Side-chain chemistry of a minibinder against 5-formyltetrahydrofolate cyclo-ligase

This site on 5-formyltetrahydrofolate cyclo-ligase from Mucorales mixes aromatic rings, exposed loop backbone and charges of both signs. A binder has to displace water from all of them and repay the cost with packing, hydrogen bonds or ion pairs. Here a 94-residue helical minibinder is edited, and each variant is compared with the reference, the best design up to that point. All structures and binding effects are computed, and none is measured.

Target sequence: MTSIATAVALKRTLRKELKTVLKAVSGSTLASESETVVQHLLDSDVYKKSRNISVYISMPSSEINTRSIIHDILHSSDKACYVPRWTADAMEMVRIKSWQDYLDLPINKWNIPEPPHDTPMENAFDHEGLDLILVPAMGFDENRNRIGHGKGYYDKYIESCRVWAKERQCQPPKTVGLALREQLLKGGNIPTEPTDQKLDCIITPDRIICE

Starting binder and initial reference: PPDLSPEEREAAEKERELREFREALNQELREVGGGARARELRRELSRFYYYFDVDEDDDGSVMDSYLAGLSPEEREQMAREEREDIRENSRNRQ

In silico complex, binder last:
Amino acid sequence: MTSIATAVALKRTLRKELKTVLKAVSGSTLASESETVVQHLLDSDVYKKSRNISVYISMPSSEINTRSIIHDILHSSDKACYVPRWTADAMEMVRIKSWQDYLDLPINKWNIPEPPHDTPMENAFDHEGLDLILVPAMGFDENRNRIGHGKGYYDKYIESCRVWAKERQCQPPKTVGLALREQLLKGGNIPTEPTDQKLDCIITPDRIICE
Amino acid sequence: PPDLSPEEREAAEKERELREFREALNQELREVGGGARARELRRELSRFYYYFDVDEDDDGSVMDSYLAGLSPEEREQMAREEREDIRENSRNRQ
């Protein structure tokens, strides 16, 4: 049994290795793998049945490109698009209402669109909550664990969704990881801590791995 | 390394700039301690940490806090388990 201290140290090593691998992924490889993963997602029952969907606005490299997913949600009359925004203490999910509103998002210093932090926006928890969370990470394993950048934003947010749903006696959202081929680790041995949340599914270009 | 391509050198320079940016924000946060400016800095750090690889335990402070709460016996047991787990995981990654 791996101790908490050992899990933290092993994760640090894994992040360094993953960073090296991800830097080597070319733009054309990233685009091709993203297209395939997005197609798998859009064809899935979990996506088709979900109304209120959290989707991250992807970085230009090192993760699945989500632009076409955001486009599909915002052009679907029966779906609502929620994206991450940060407070001093937490990540929250706020609604983008149209493709034009997405295009008009301010661009941060890292050249990524993001919601303005000082503007009132509709929070998922103020209404119906979420049906689906699309989850980024640096890496995933075959047991549906993930390793992120180290702050546990999605682990904390998923727990918040579970608490929110329990209080309202409804179902928590499904969680689906979107992965480049290079992000799926062999052996299924990402070290875990008590606060880590297993995902319901992981989609890679080659595989769909579900509970 | 002296043999980096132009693209590799640019990427390394951007990484250094990101690290320096993070370090400057953390230094200012330590200096101000609290209040409205601290809340702004925490928000900026949250945005930064969301996008970029940041090891929470870069200076060992998370591990030190955890270890401070353990008994001597617990620390010895954990150190033993850590050595075995690291050895096994290093072998298994190949």

Asp53Pro is likely an improvement in predicted binding. In the loop after helix 2, binder Asp53 forms a salt bridge with target Lys19 and a backbone hydrogen bond to His149. Proline gives up both and rests against target Met138 and His149. The binder shifts, its Tyr50 gaining a backbone hydrogen bond to His149 and its Val54 meeting target Gly150. This closer fit may outweigh the lost ion pair. The variant becomes the reference.

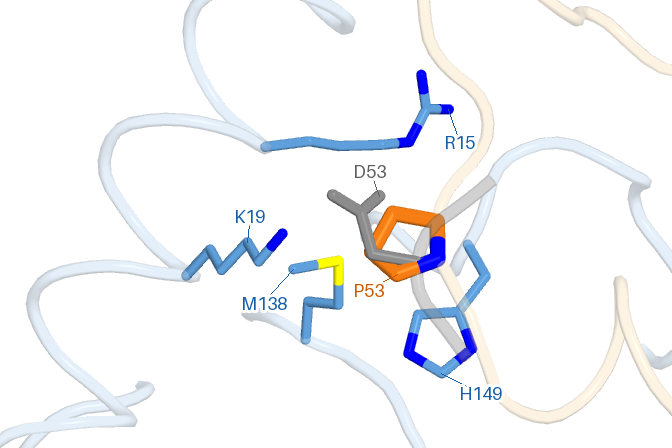
Asp53Pro, with the old side chain in gray, the new one in orange, and target Arg15, Lys19, Met138 and His149 in blue. Here and below, any dashes link polar atoms that lie close in one sampled model; a bond that most other predictions lack is treated as absent in the text.

Phe21Ile+Glu56Gly seems to diminish modelled affinity sharply. On helix 1, binder Phe21 lies against target Lys109 and Trp110, whereas isoleucine finds no lasting contact. In the loop, Glu56 leans on target Arg12, which glycine only grazes, and the pose changes. Losing the ring or loosening the loop could each be costly, but the pair does not separate them. Neither edit is kept.

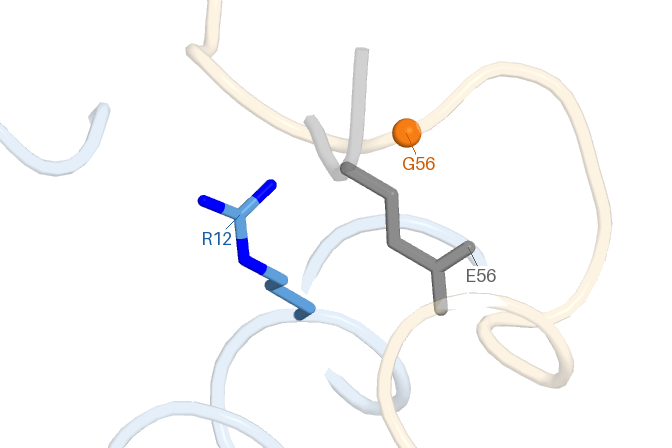
Glu56Gly beside target Arg12.

Here is what Glu82Asn does to this binder: it lowers predicted affinity. Glu82, on helix 4, touches target Thr87 and hydrogen-bonds to the backbone of Ala88. With asparagine the binder settles differently, and position 82 merely brushes target Glu17. The shorter, neutral side chain probably cannot hold the original attachment, and new packing by binder Tyr51, Tyr66 and Met78 does not compensate. The reference stands.

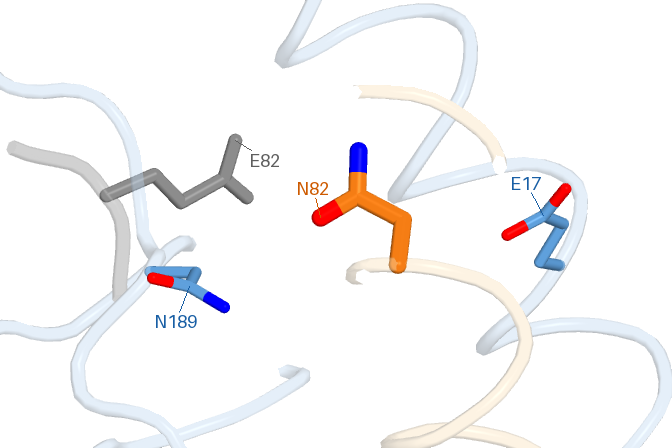
Glu82Asn with target Glu17 and Asn189, the old binder superimposed on the new pose.

The binder with Phe21Tyr+Ser46His is expected to bind the target more avidly than the reference. Tyrosine preserves the ring's contacts with target Lys109 and Trp110. On helix 2, Ser46 reaches only target Tyr153. Histidine keeps that packing and backbone hydrogen bond, extends to Trp86, Ala88 and Asp89, and adds hydrogen bonds to Tyr153 and the Ala88 backbone. Binder Arg42 also bonds to that backbone. The contacts point toward histidine, but neither edit is tested alone. Both enter the reference.

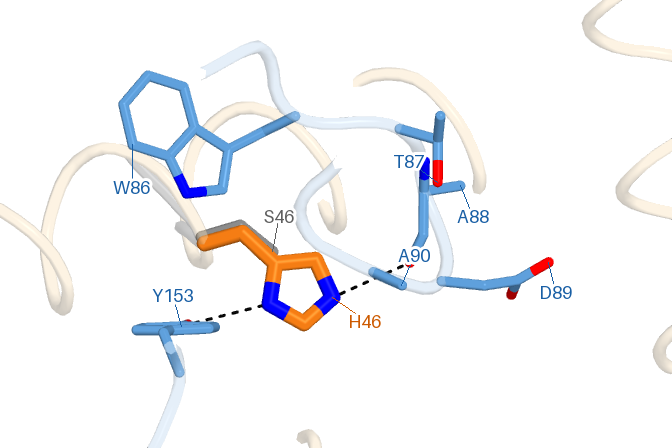
Ser46His among target Trp86, Thr87, Ala88, Asp89, Ala90 and Tyr153.

Against the reference, Arg47Glu+Asp64Asn is predicted to make a far poorer binder. On helix 2, position 47 still touches target Trp86, but its salt bridge with target Glu114 gives way to two neighboring negative charges. On helix 3, asparagine loses the salt bridge from Asp64 to target Lys151. The binder moves, trading several contacts near target Ala88 and Tyr153 for others near the target's N-terminus. Repulsion and lost charge pairing plausibly both contribute. The edits are dropped.

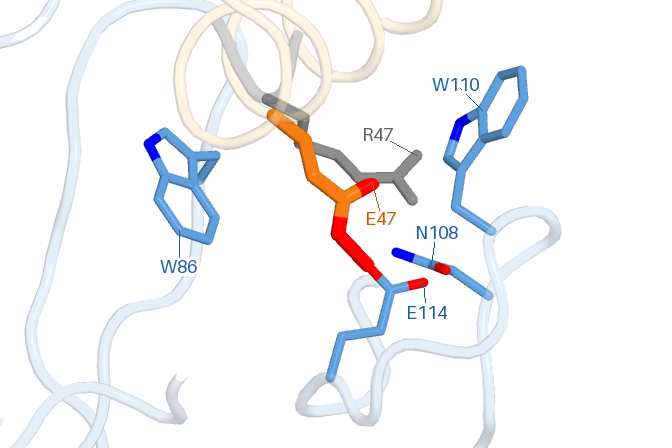
Arg47Glu with target Trp86, Asn108, Trp110 and Glu114.

The binder bearing Met78Glu is computed to engage the target about as tightly as the reference does. Either side chain at this helix 4 position only skims target Asp89, which may be why the added charge is tolerated. Binder Glu82 picks up packing against target Ala88 without evident benefit. Met78 stays.

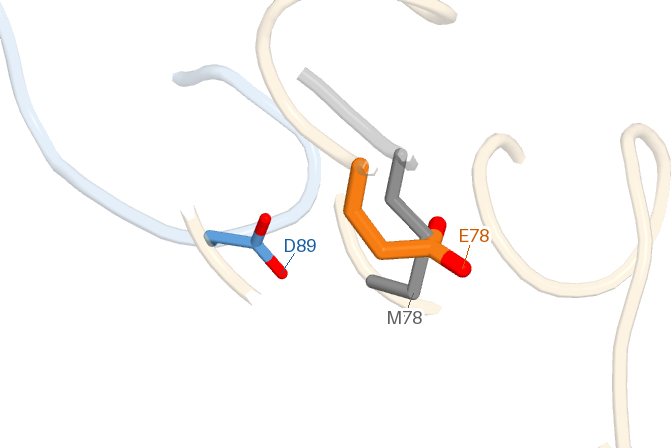
Met78Glu beside target Asp89.

Val54Pro is likely a setback for predicted binding. Binder Val54 makes a backbone-to-backbone hydrogen bond with target His149 and lies against Gly150 and Lys151. Proline retains only a glancing touch on His149, and binder Tyr50 loses its own bond to that residue, along with its contact with target Met91. Proline has no amide hydrogen and restricts the backbone, either of which could spoil the pairing of these loops. Val54 is retained.

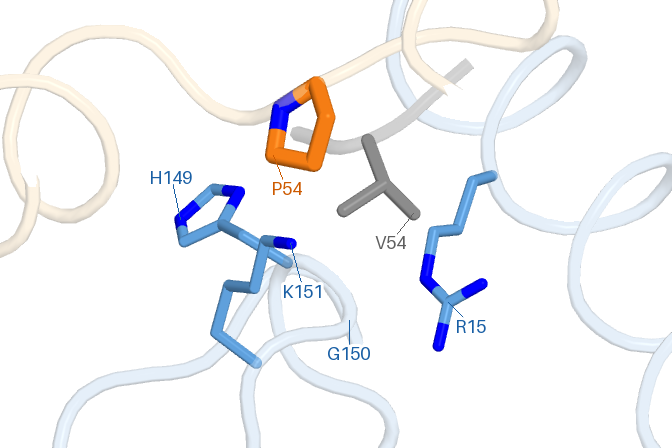
Val54Pro with target Arg15, His149, Gly150 and Lys151.

Pro53Gly seems to leave modelled affinity intact. Glycine gives up proline's packing against target Met138 and scarcely reaches His149. A few contacts elsewhere also go, including the salt bridge from binder Glu15 to target Lys19. The contacts do not explain why this costs so little. The reference keeps Pro53.

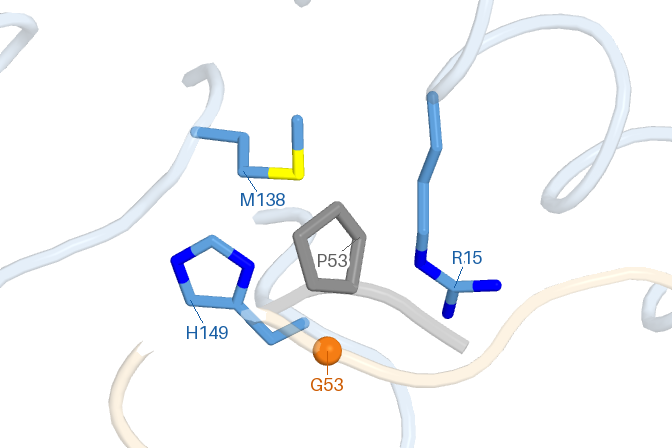
Pro53Gly with target Arg15, Met138 and His149.

Here is what Arg42Leu does to this binder: it greatly raises predicted affinity. On helix 2, Arg42 touches target Ala88 and hydrogen-bonds to its backbone, while leucine keeps only the packing. On helix 4, binder Arg75 gains a salt bridge with target Asp89, and Met78 closes onto Ala88. A compact hydrophobic side chain may suit the alanine methyl group and let helix 4 approach this target loop. This variant is the new reference.

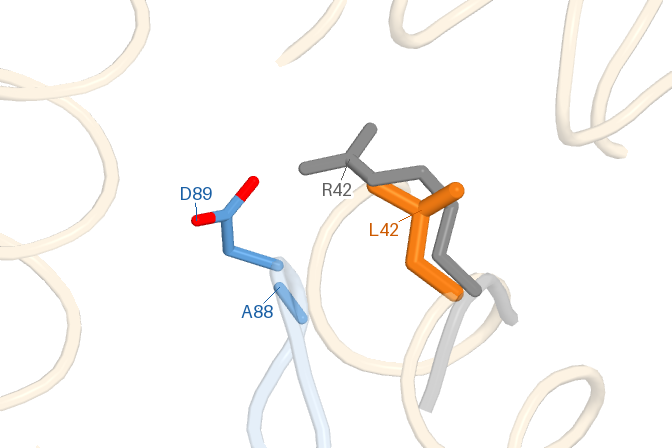
Arg42Leu beside target Ala88 and Asp89.

The binder with Glu56Asp is expected to bind about as avidly as the reference. In the current pose, Glu56 forms a salt bridge with target Lys16, and aspartate does the same. The loop apparently accommodates the shorter reach. The edit is not carried forward.

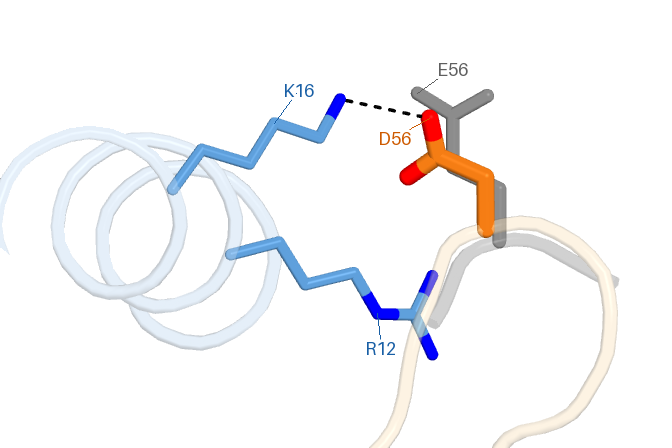
Glu56Asp with target Arg12 and Lys16.

Against the reference, Pro53Ser is predicted to leave binding essentially unchanged. Serine loses target Met138 but stays against His149, hydrogen-bonding to it through both backbone and side chain. Meanwhile binder Tyr50 loses its backbone bond to His149, and Tyr51 its packing against target Glu114, so gains and losses may cancel. Proline remains.

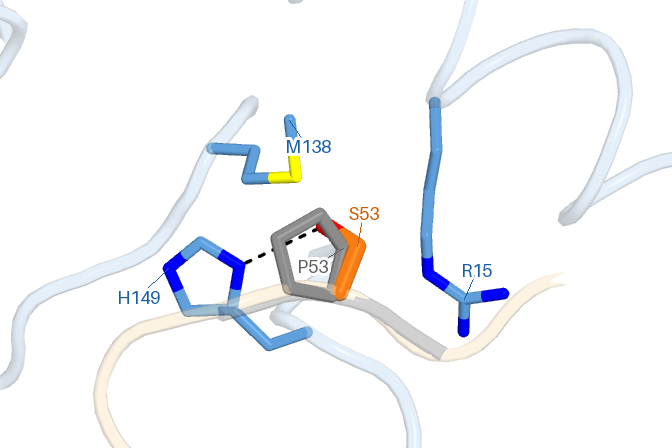
Pro53Ser with target Arg15, Met138 and His149.

The binder bearing Pro53Thr is modelled as engaging the target about as tightly as the reference does. Threonine exchanges target Met138 for Arg15 and adds a hydrogen bond to His149, while binder Tyr50 again loses its bond there. This looks like another even trade, and the reference is unchanged.

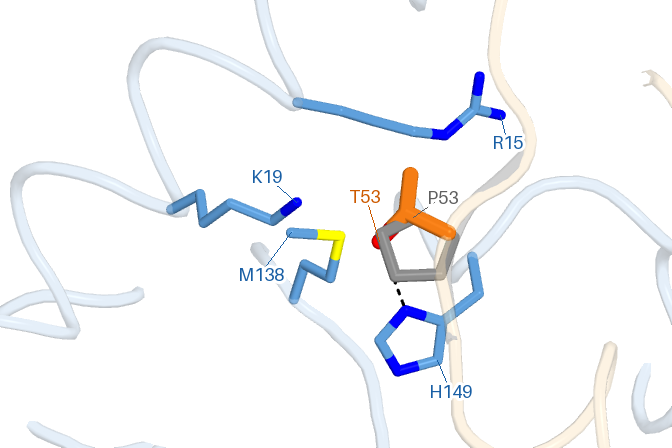
Pro53Thr with target Arg15, Lys19, Met138 and His149.

Arg93Tyr is likely a wash for predicted binding. Arg93, at the end of helix 4, pairs with target Asp118, whereas tyrosine has no stable partner. A salt bridge so near the binder's terminus may be too mobile or solvated to add much. The edit is set aside.

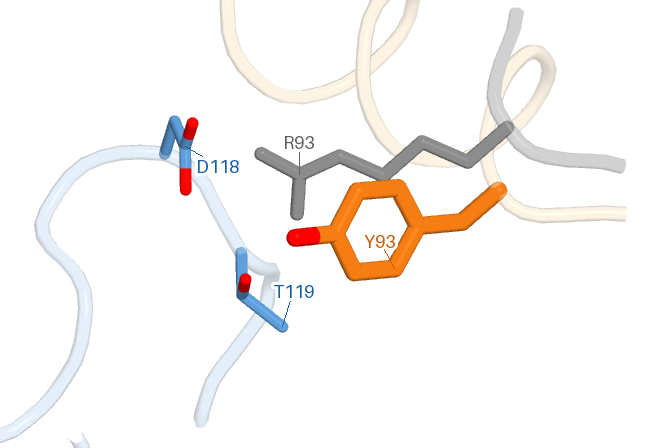
Arg93Tyr with target Asp118 and Thr119.

Arg43Tyr seems to leave computed affinity where it is. On helix 2, Arg43 lies along target Thr87, Ala88 and His117. Tyrosine keeps His117 and exchanges the others for Trp86, suggesting that either large side chain covers this surface adequately. Arg43 stays.

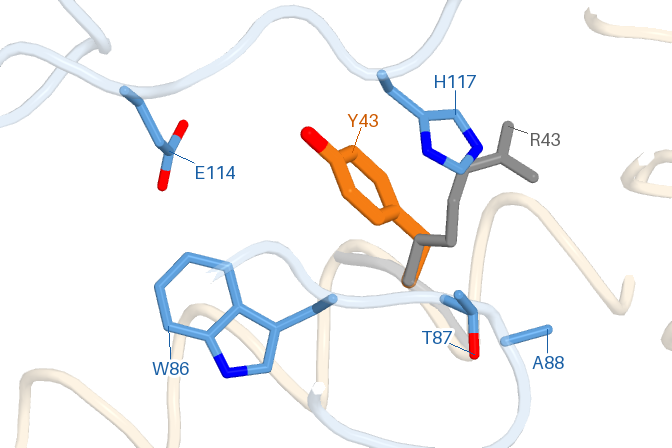
Arg43Tyr among target Trp86, Thr87, Ala88, Glu114 and His117.

Here is what Glu56Leu does to this binder: it keeps predicted affinity about the same. The loop loses its salt bridge with target Lys16, and leucine settles against target Arg12. Packing may replace the ion pair, or neither may matter much. The edit is not kept.

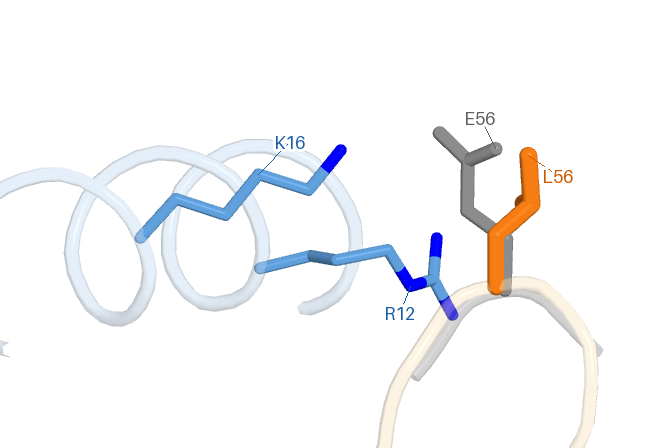
Glu56Leu with target Arg12 and Lys16.

The best design overall carries Phe21Tyr+Arg42Leu+Ser46His+Asp53Pro. It is predicted to bind far better than the start, and its interface is modelled with confidence.

Final binder: PPDLSPEEREAAEKERELREYREALNQELREVGGGARARELLRELHRFYYYFPVDEDDDGSVMDSYLAGLSPEEREQMAREEREDIRENSRNRQ

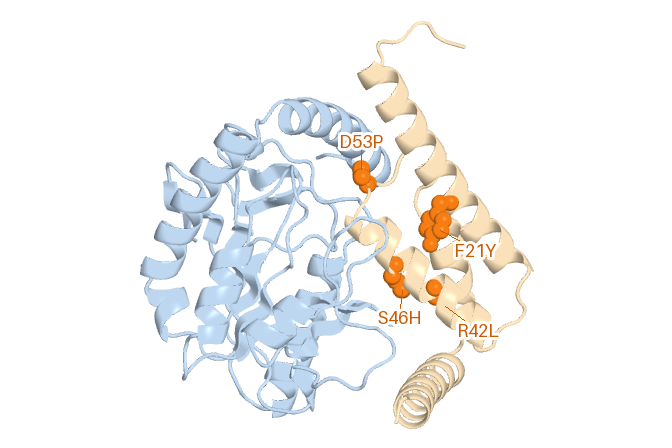
The whole final complex, with the target in pale blue, the binder in pale orange and side chains that differ from the start as orange spheres.

The predictions favor a binder whose helix 2 lies across target Trp86, Trp110 and Tyr153. Binder Phe48, Tyr50 and Tyr51 supply aromatic packing there, although no variant tests them. The clearest single preference is for leucine over arginine at binder position 42, beside target Ala88. Histidine at 46 and tyrosine at 21 are favored as a pair, both offering rings that can also hydrogen-bond. On helix 4, glutamate at 82 is preferred to asparagine, apparently for its reach to the Ala88 backbone.

In the binder's loop, the predictions favor a residue at 54 that can pair with the backbone of target His149, as valine does and proline does not. At 53, proline beats aspartate, and glycine, serine and threonine match proline, so a small uncharged residue may matter more than rigidity. Binder Arg47 and Asp64 are best left paired with target Glu114 and Lys151, since reversing the first charge while removing the second is strongly disfavored. So is combining isoleucine at 21 with glycine at 56. Position 56 otherwise accepts aspartate or leucine, and positions 43, 78 and 93 tolerate the replacements tried.